# Nanobody variants against ribosomal protein uL22

Target, large ribosomal subunit protein uL22 from Planctomycetota: MSFRAAHRYARISPRKVRPLADMIRGRFADEALDILRYQPHRGARMLEKVLRSALGNAQDPDQNPGQTIRVDRLVVVDARVDGGPMFKRMRPRARGMAFLIKKRTSHIHVALEDINEL

Starting nanobody: EVQLLESGGGEVQPGGSLRLSCAASGFTFSSYQMSWYRQAPGKQREWVSTIHPDGSTYYAESVKGRFTISRDNAKNTLYLQMSSLRAEDTAVYYCATFEIPRGRREPPKQNIYWGQGTLVTVKP

Co-folded model of the target and the binder:
Amino acid sequence: MSFRAAHRYARISPRKVRPLADMIRGRFADEALDILRYQPHRGARMLEKVLRSALGNAQDPDQNPGQTIRVDRLVVVDARVDGGPMFKRMRPRARGMAFLIKKRTSHIHVALEDINEL
Amino acid sequence: EVQLLESGGGEVQPGGSLRLSCAASGFTFSSYQMSWYRQAPGKQREWVSTIHPDGSTYYAESVKGRFTISRDNAKNTLYLQMSSLRAEDTAVYYCATFEIPRGRREPPKQNIYWGQGTLVTVKP
């Protein structure tokens, strides 16, 4: 049984989050949280939030009726970052002048599974 | 083709020691996490220990402090040093690896590969 979470349309470039996703792939969830906690980048906070959301889904009794979930046995089986749409913003600089700023987005996905059920 | 072959099982007295080996081929051994699982008669298979490519090790609570997982990347071999063996450690021990591919829009199916197992019997 897989426990999933995602942050779609995250306001961050995939290039900034993918290395963090690579660091946690295959790790136990608690170790993955520790790895991310020591990373200083904003992308680490975003990925950490998605990981914690997946952990919350694993512990939700409405999603796992009649089951005891061993959170200490959960491993990150998927940690992936898809590119999302680009947003364009106009920033005025001088009277009669403006320039386009492009903002990239990401879809951040995390899945957890019990190491005994792989 | 991925192949995993366990060896080193046998009979041992309580408190004794055994060293299990798993010869691996068909993949880049040094890049994959490797695990030991075991299955006692009439019970579900359970996870025992995992070692990652960077050398980080993890153990089930029931074996922590008694078992040591290690790897030799030059020999493509995974080891499990078992000590202070107990009757409840009697099981068929399996070497395993699984592929966690880098994801895209849809993650590929995870594949877990198993060896044939080696029997460890701890006499009562």

The site joined hydrophobic patches to a charged rim. Binder Tyr37, Trp47 and Tyr58 gathered around target Phe28 and Ile115, while binder His52 and Asp54 met target Arg27. CDR3 covered target Val77 and Leu118 and reached toward Asp22. Numbering is sequential along each chain and follows no antibody scheme.

All structures and binding outcomes here were computed, and none was measured.

## The hydrophobic patches and their edges

The first step was p.Thr50Phe/p.Gln110Tyr, whose predicted affinity rose above that of the start. In CDR2, Thr50 had only grazed target Ile115, whereas the larger Phe50 lay against both Phe28 and Ile115. In CDR3, Tyr110 kept the glutamine's contact with target Val77, reached Leu118 and hydrogen-bonded to Glu113. Either ring may have helped by burying nonpolar surface. This variant became the parent sequence, the best so far and the base for further changes.

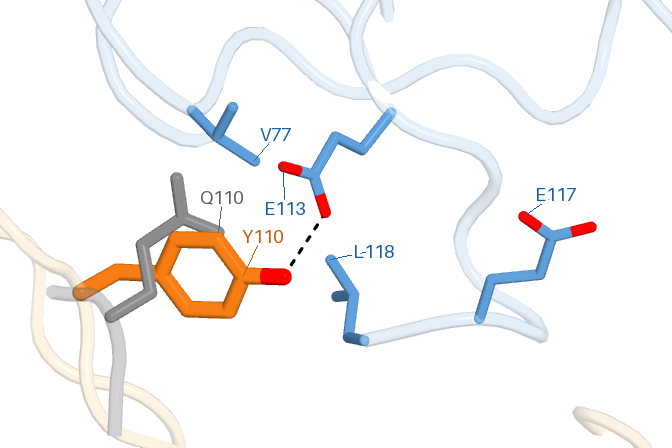
The p.Gln110Tyr change, with the old side chain gray, the new one orange, and target Val77, Glu113, Glu117 and Leu118 blue. Only one of the repeated predictions is pictured each time, with dashes for its possible hydrogen bonds; some don't hold up in repeat predictions, and the text doesn't count them.

With p.Phe50Gly/p.Phe98Tyr/p.Arg102Lys applied, binding was predicted to go down sharply. In the parent sequence, binder Phe50 touched target Phe28 and Ile115, binder Phe98 met target Leu118, and binder Arg102 formed a salt bridge with target Asp22. The variant could not be placed reliably, so a cavity left by glycine was only one possible cause.

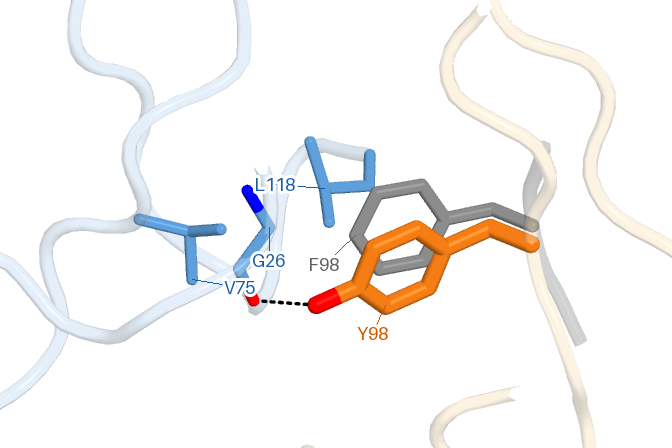
The p.Phe98Tyr change beside target Gly26, Val75 and Leu118.

Had p.Gln33Arg/p.His52Tyr been adopted, the predicted hold on the target would have been far weaker. Gln33 in CDR1 had brushed target Gly26, and His52 in CDR2 had rested on target Arg27. Both replacements added bulk, but there was no trustworthy pose to show what caused the loss.

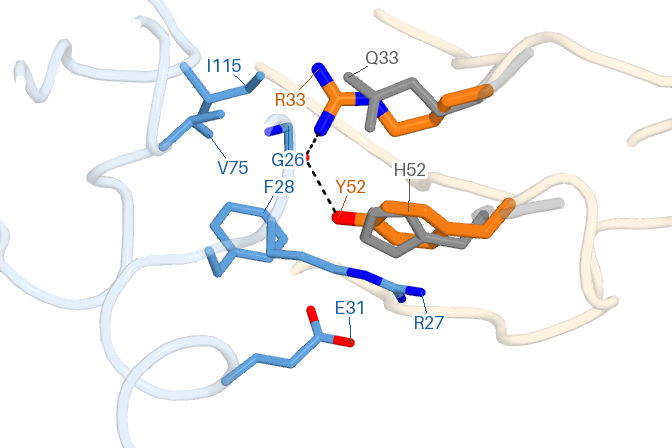
The p.Gln33Arg/p.His52Tyr changes near target Gly26, Arg27 and Phe28.

The p.His52Gln/p.Ile100Val/p.Ile112Leu variant's computed affinity sank far below that of the parent sequence. Besides removing the ring against target Arg27, it reshaped two CDR3 residues: Ile100, which had touched target Arg25 and Val77, and Ile112, which had touched target Leu118. The complex was too uncertain to interpret.

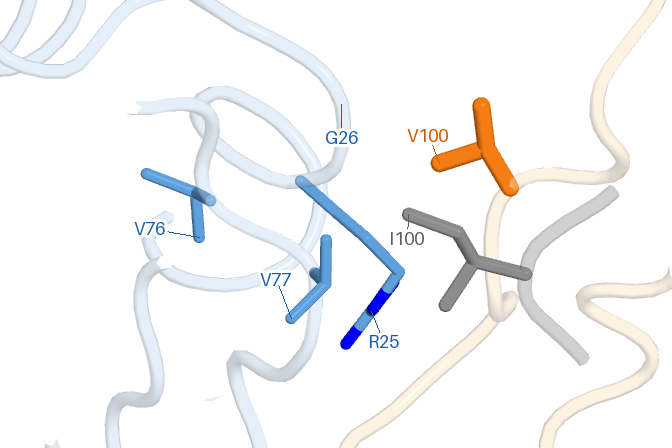
The p.Ile100Val change laid onto the parent pose, with target Arg25, Gly26, Val76 and Val77.

## The charged rim

When p.Arg102Tyr/p.Arg104Lys was applied to CDR3, modelled binding went down. Arg102 had paired with target Asp22, despite the like charge of nearby Arg25, and tyrosine found no stable partner. Binder position 104 traded contact with target Arg18 for a backbone hydrogen bond to target Arg80, which binder Pro107 no longer touched. The missing salt bridge was a plausible cost.

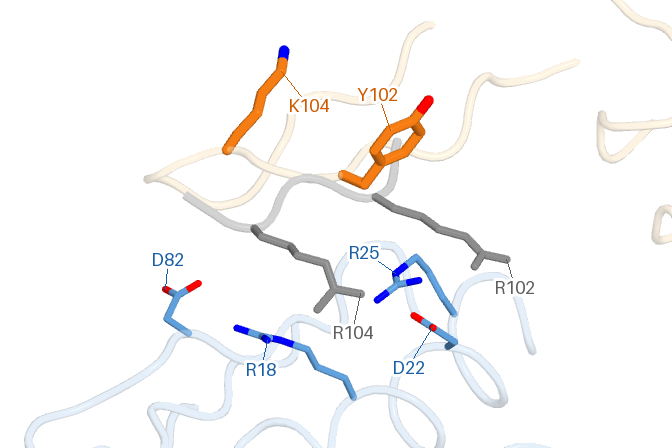
The p.Arg102Tyr/p.Arg104Lys changes with target Arg18, Asp22, Arg25 and Asp82.

With p.Ser56Ile/p.Arg102Glu in place, the target was predicted to be held much more weakly. CDR2 position 56 only skimmed target Arg27 and Glu31, before and after. Binder Glu102 lost the bridge to target Asp22, suggesting that an acid was poorly suited to facing another acid.

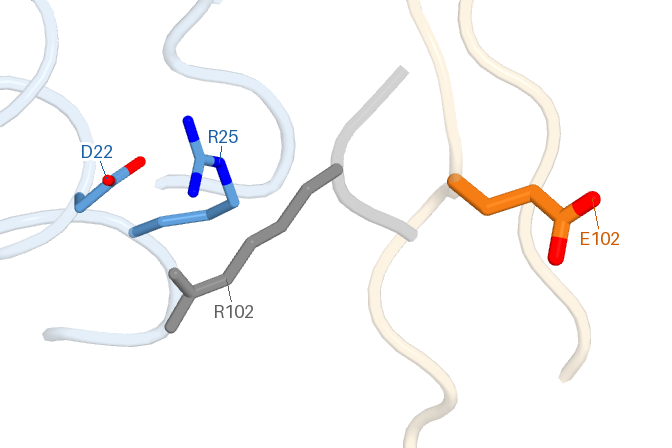
The p.Arg102Glu change with target Asp22 and Arg25.

Expected affinity for p.His52Glu/p.Ile112Ala fell far below that of the parent sequence. The changes removed the ring on target Arg27 and shortened the side chain on target Leu118. Glutamate can pair with arginine in principle, but no dependable pose emerged to support that here.

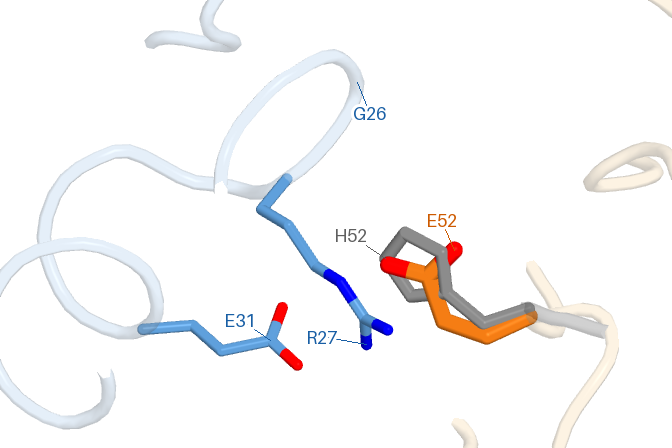
The p.His52Glu change laid onto the parent pose, with target Gly26, Arg27 and Glu31.

Applying p.Arg102Tyr/p.Arg104Glu lowered predicted binding. Binder Tyr102 gave up the bridge to target Asp22 and merely brushed Arg18 and Arg25. Binder Glu104 removed the like charge beside target Arg18 but did not pair with it, only grazing Arg80. Binder Pro107 also left target Arg80, and binder Asp54 approached the similarly negative target Glu31. Any electrostatic relief apparently failed to cover these costs.

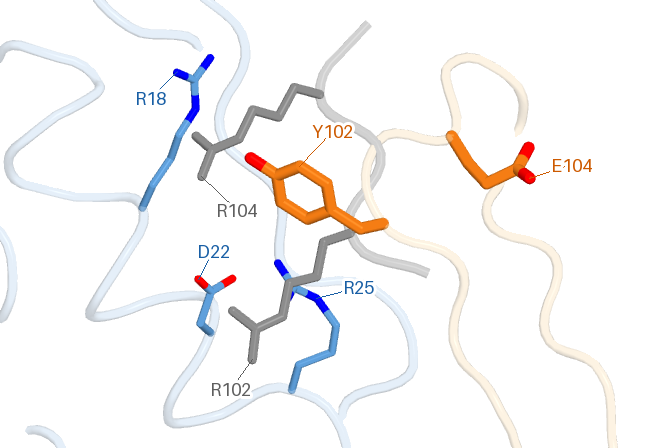
The p.Arg102Tyr/p.Arg104Glu changes with target Arg18, Asp22 and Arg25, the old binder laid onto the new pose.

## Around target Gly26, Arg27 and Phe28

With p.Phe50Met/p.Arg104Tyr/p.Tyr110His in place, the target was predicted to be held more tightly. Binder Met50 still covered target Phe28 and Ile115. Binder His110 kept the hydrogen bond to target Glu113, though not the tyrosine's packing. Binder Tyr104 lay against target Arg18 without arginine's positive charge, which may have eased repulsion. All three changes entered the parent sequence.

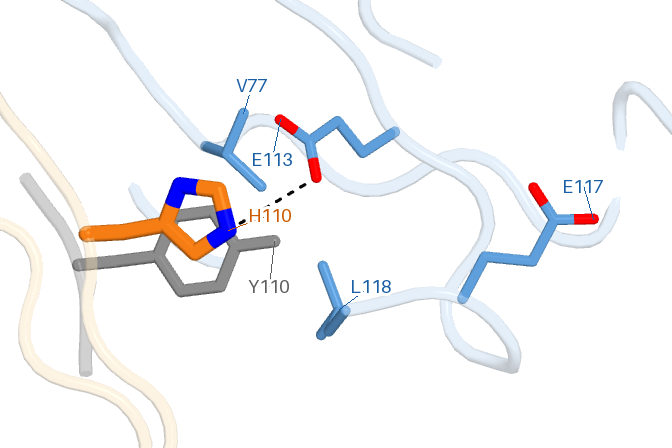
The p.Tyr110His change with target Val77, Glu113, Glu117 and Leu118.

The p.Met50Thr/p.His52Tyr variant's modelled affinity rose above that of the parent sequence, which it replaced. Binder Tyr52 retained histidine's hydrogen bond to the target Gly26 backbone and extended its packing from Arg27 to Gly26 and Phe28. Binder Thr50 kept target Phe28 but released Ile115, while binder Phe98 gained target Val75. Tyr52 had fared badly alongside Arg33 and Phe50 in the earlier binder, so its value probably depended on the surrounding sequence.

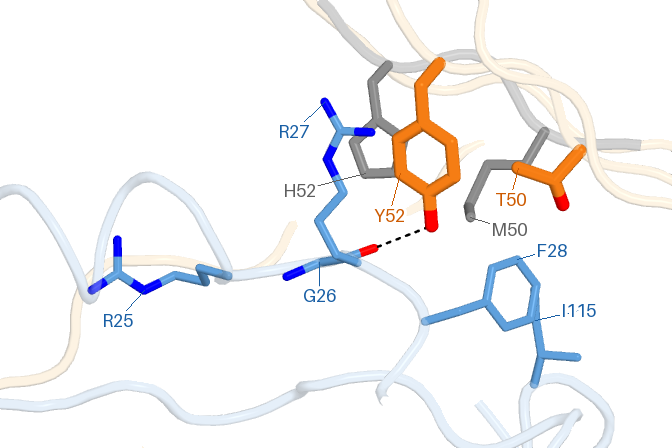
The p.Met50Thr/p.His52Tyr changes with target Gly26, Arg27, Phe28 and Ile115.

When p.Tyr52Ile/p.Gly103Ser was applied, computed binding went down steeply. Isoleucine had neither a ring to span target Gly26 to Phe28 nor a side chain able to hydrogen-bond. In CDR3, Gly103 had lightly touched target Arg80 and Asp82. Without a credible pose, the cause remained open.

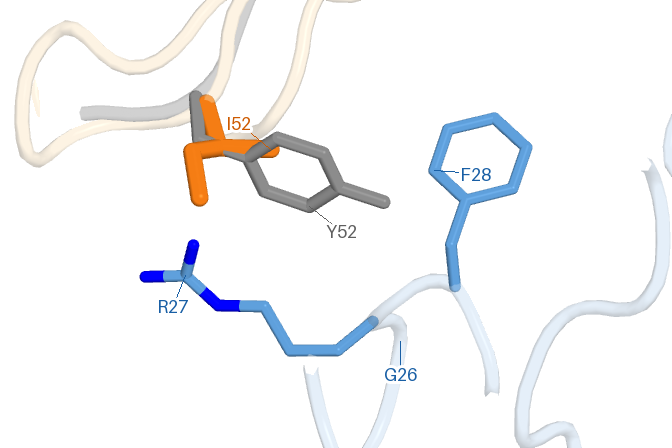
The p.Tyr52Ile change laid onto the parent pose, with target Gly26, Arg27 and Phe28.

## CDR3 along the target's strands

Had p.Glu106Asp/p.Pro107Glu been adopted, the modelled grip would have been weaker. The backbone of binder Glu106 had hydrogen-bonded to target Arg80, and binder Pro107 had sat against target Arg4 and Arg80. Neither replacement held a lasting contact, and binder Arg105 lost its backbone bond to target Asp82. A new bond from binder Tyr52 to the target Phe28 backbone did not compensate. Proline's rigidity may have kept the loop aligned.

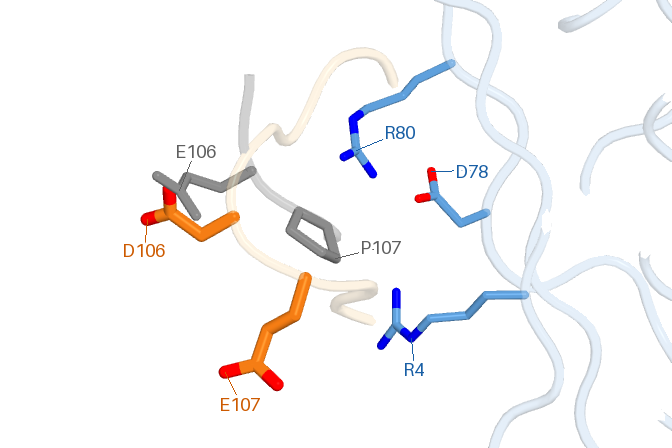
The p.Glu106Asp/p.Pro107Glu changes with target Arg4, Asp78 and Arg80.

Predicted affinity for p.Phe98Met/p.Gly103Asn sank below that of the parent sequence. Binder Met98 kept target Leu118 but lost the ring's contacts with Gly26 and Val75, and binder Asn103 engaged nothing steadily. Binder Thr50, Arg105 and Pro107 lost their links to target Phe28, Asp82 and Arg4, respectively. This apparently outweighed new packing of binder Gln33 on target Gly26 and binder His110 on target Val77.

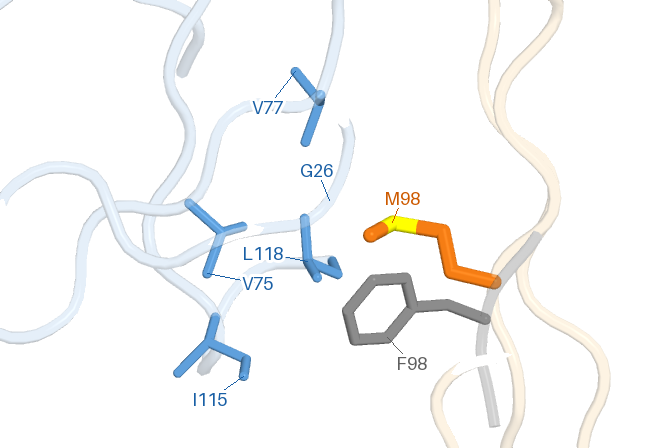
The p.Phe98Met change with target Gly26, Val75 and Leu118.

With p.Arg105Trp/p.Pro107Leu/p.Pro108Leu applied, binding was expected to drop greatly. The prolines had touched target Arg4, Arg80 and Asp78, whereas the leucines made no stable contact. Binder Trp105 exchanged the backbone bond to target Asp82 for packing on Val77, Asp78, Glu113 and Leu118, with a hydrogen bond to Glu113. Binder Glu106 gained a salt bridge to target Arg4, but binder Tyr37, Phe98 and His110 each lost packing. The loop seemed to have rearranged at the wider interface's expense.

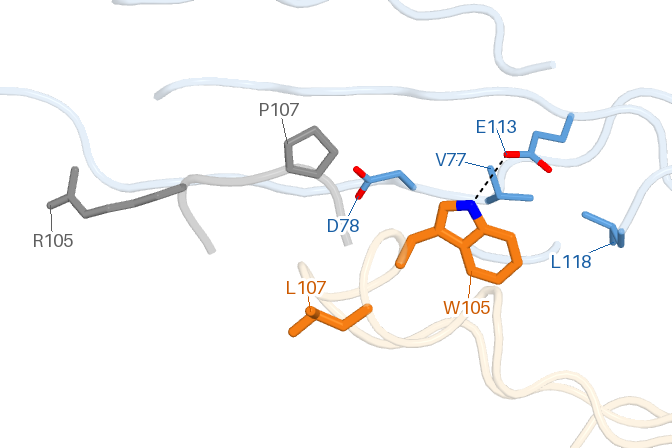
The p.Arg105Trp/p.Pro107Leu changes with target Val77, Asp78, Glu113 and Leu118, the old binder laid onto the new pose.

Adopting p.Gly103Val/p.Glu106Trp would have loosened the predicted hold. Neither new residue settled against the target. The backbone bonds to target Arg80 and Asp82 disappeared, as did the contact of binder Pro107 with target Arg4. Either added bulk or the loss of glycine's flexibility could have shifted the loop.

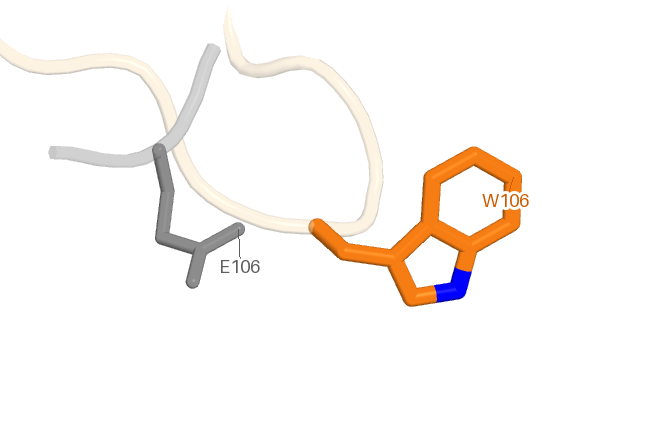
The p.Glu106Trp change, the old binder laid onto the new pose, with no target residue near enough to draw.

## CDR2 beside target Arg27

The p.Tyr52Trp/p.Pro101Gln variant's computed affinity fell below that of the parent sequence. Binder Trp52 still touched target Gly26 and Arg27 but lost Phe28 and the hydrogen bond to Gly26. CDR3 position 101 stayed in marginal contact with target Arg25. The larger ring seemed a poorer fit, although removing the proline may also have mattered.

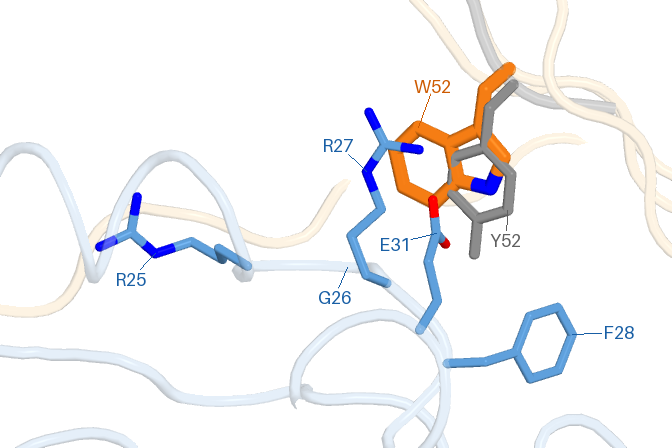
The p.Tyr52Trp change with target Gly26, Arg27 and Phe28.

When p.Tyr52Asn/p.Asp54Tyr was applied, predicted binding went far down. Binder Asn52 left target Gly26, Arg27 and Phe28 to hydrogen-bond with Glu31. Binder Tyr54 leaned on target Arg27 but, being neutral, could not keep the salt bridge. Framework Tyr37 and Tyr58 also lost packing on target Ile115 and Glu31, suggesting that the disturbance had spread.

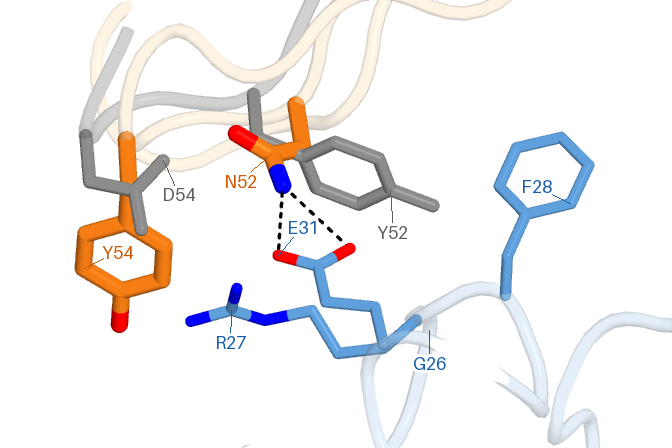
The p.Tyr52Asn/p.Asp54Tyr changes with target Gly26, Arg27, Phe28 and Glu31.

## The whole interface

The best design came from the p.Met50Thr/p.His52Tyr step: EVQLLESGGGEVQPGGSLRLSCAASGFTFSSYQMSWYRQAPGKQREWVSTIYPDGSTYYAESVKGRFTISRDNAKNTLYLQMSSLRAEDTAVYYCATFEIPRGYREPPKHNIYWGQGTLVTVKP

It differed from the start by p.His52Tyr/p.Arg104Tyr/p.Gln110His, with far better predicted binding and a confidently modelled interface.

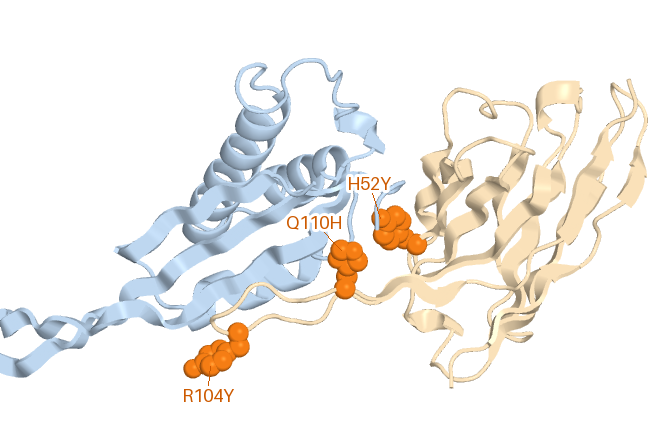
The final complex, with the target pale blue, the binder pale orange, and side chains differing from the start as orange spheres.

The predictions favored a binder with aromatic cover around target Phe28 and Ile115, supplied by framework Tyr37 and Trp47 and CDR2 Tyr58, none of which was varied. They favored tyrosine at binder position 52, alongside a small Thr50, to span target Gly26 to Phe28. Hydrophobic Phe98, Ile100 and Ile112 in CDR3 covered target Val75, Val77 and Leu118, with binder His110 also meeting Leu118.

At the rim, the preferred binder had an acid at 54 for target Arg27, arginine at 102 for target Asp22, and a neutral aromatic at 104. Its Gly103, Pro107 and Pro108 probably shaped CDR3 for backbone bonds to target Arg80 and Asp82. Because changes always came in groups, these individual preferences remained inferences. The predictions argued against breaking either salt bridge, shrinking the CDR3 hydrophobes, or replacing that loop's glycine and prolines with bulkier residues.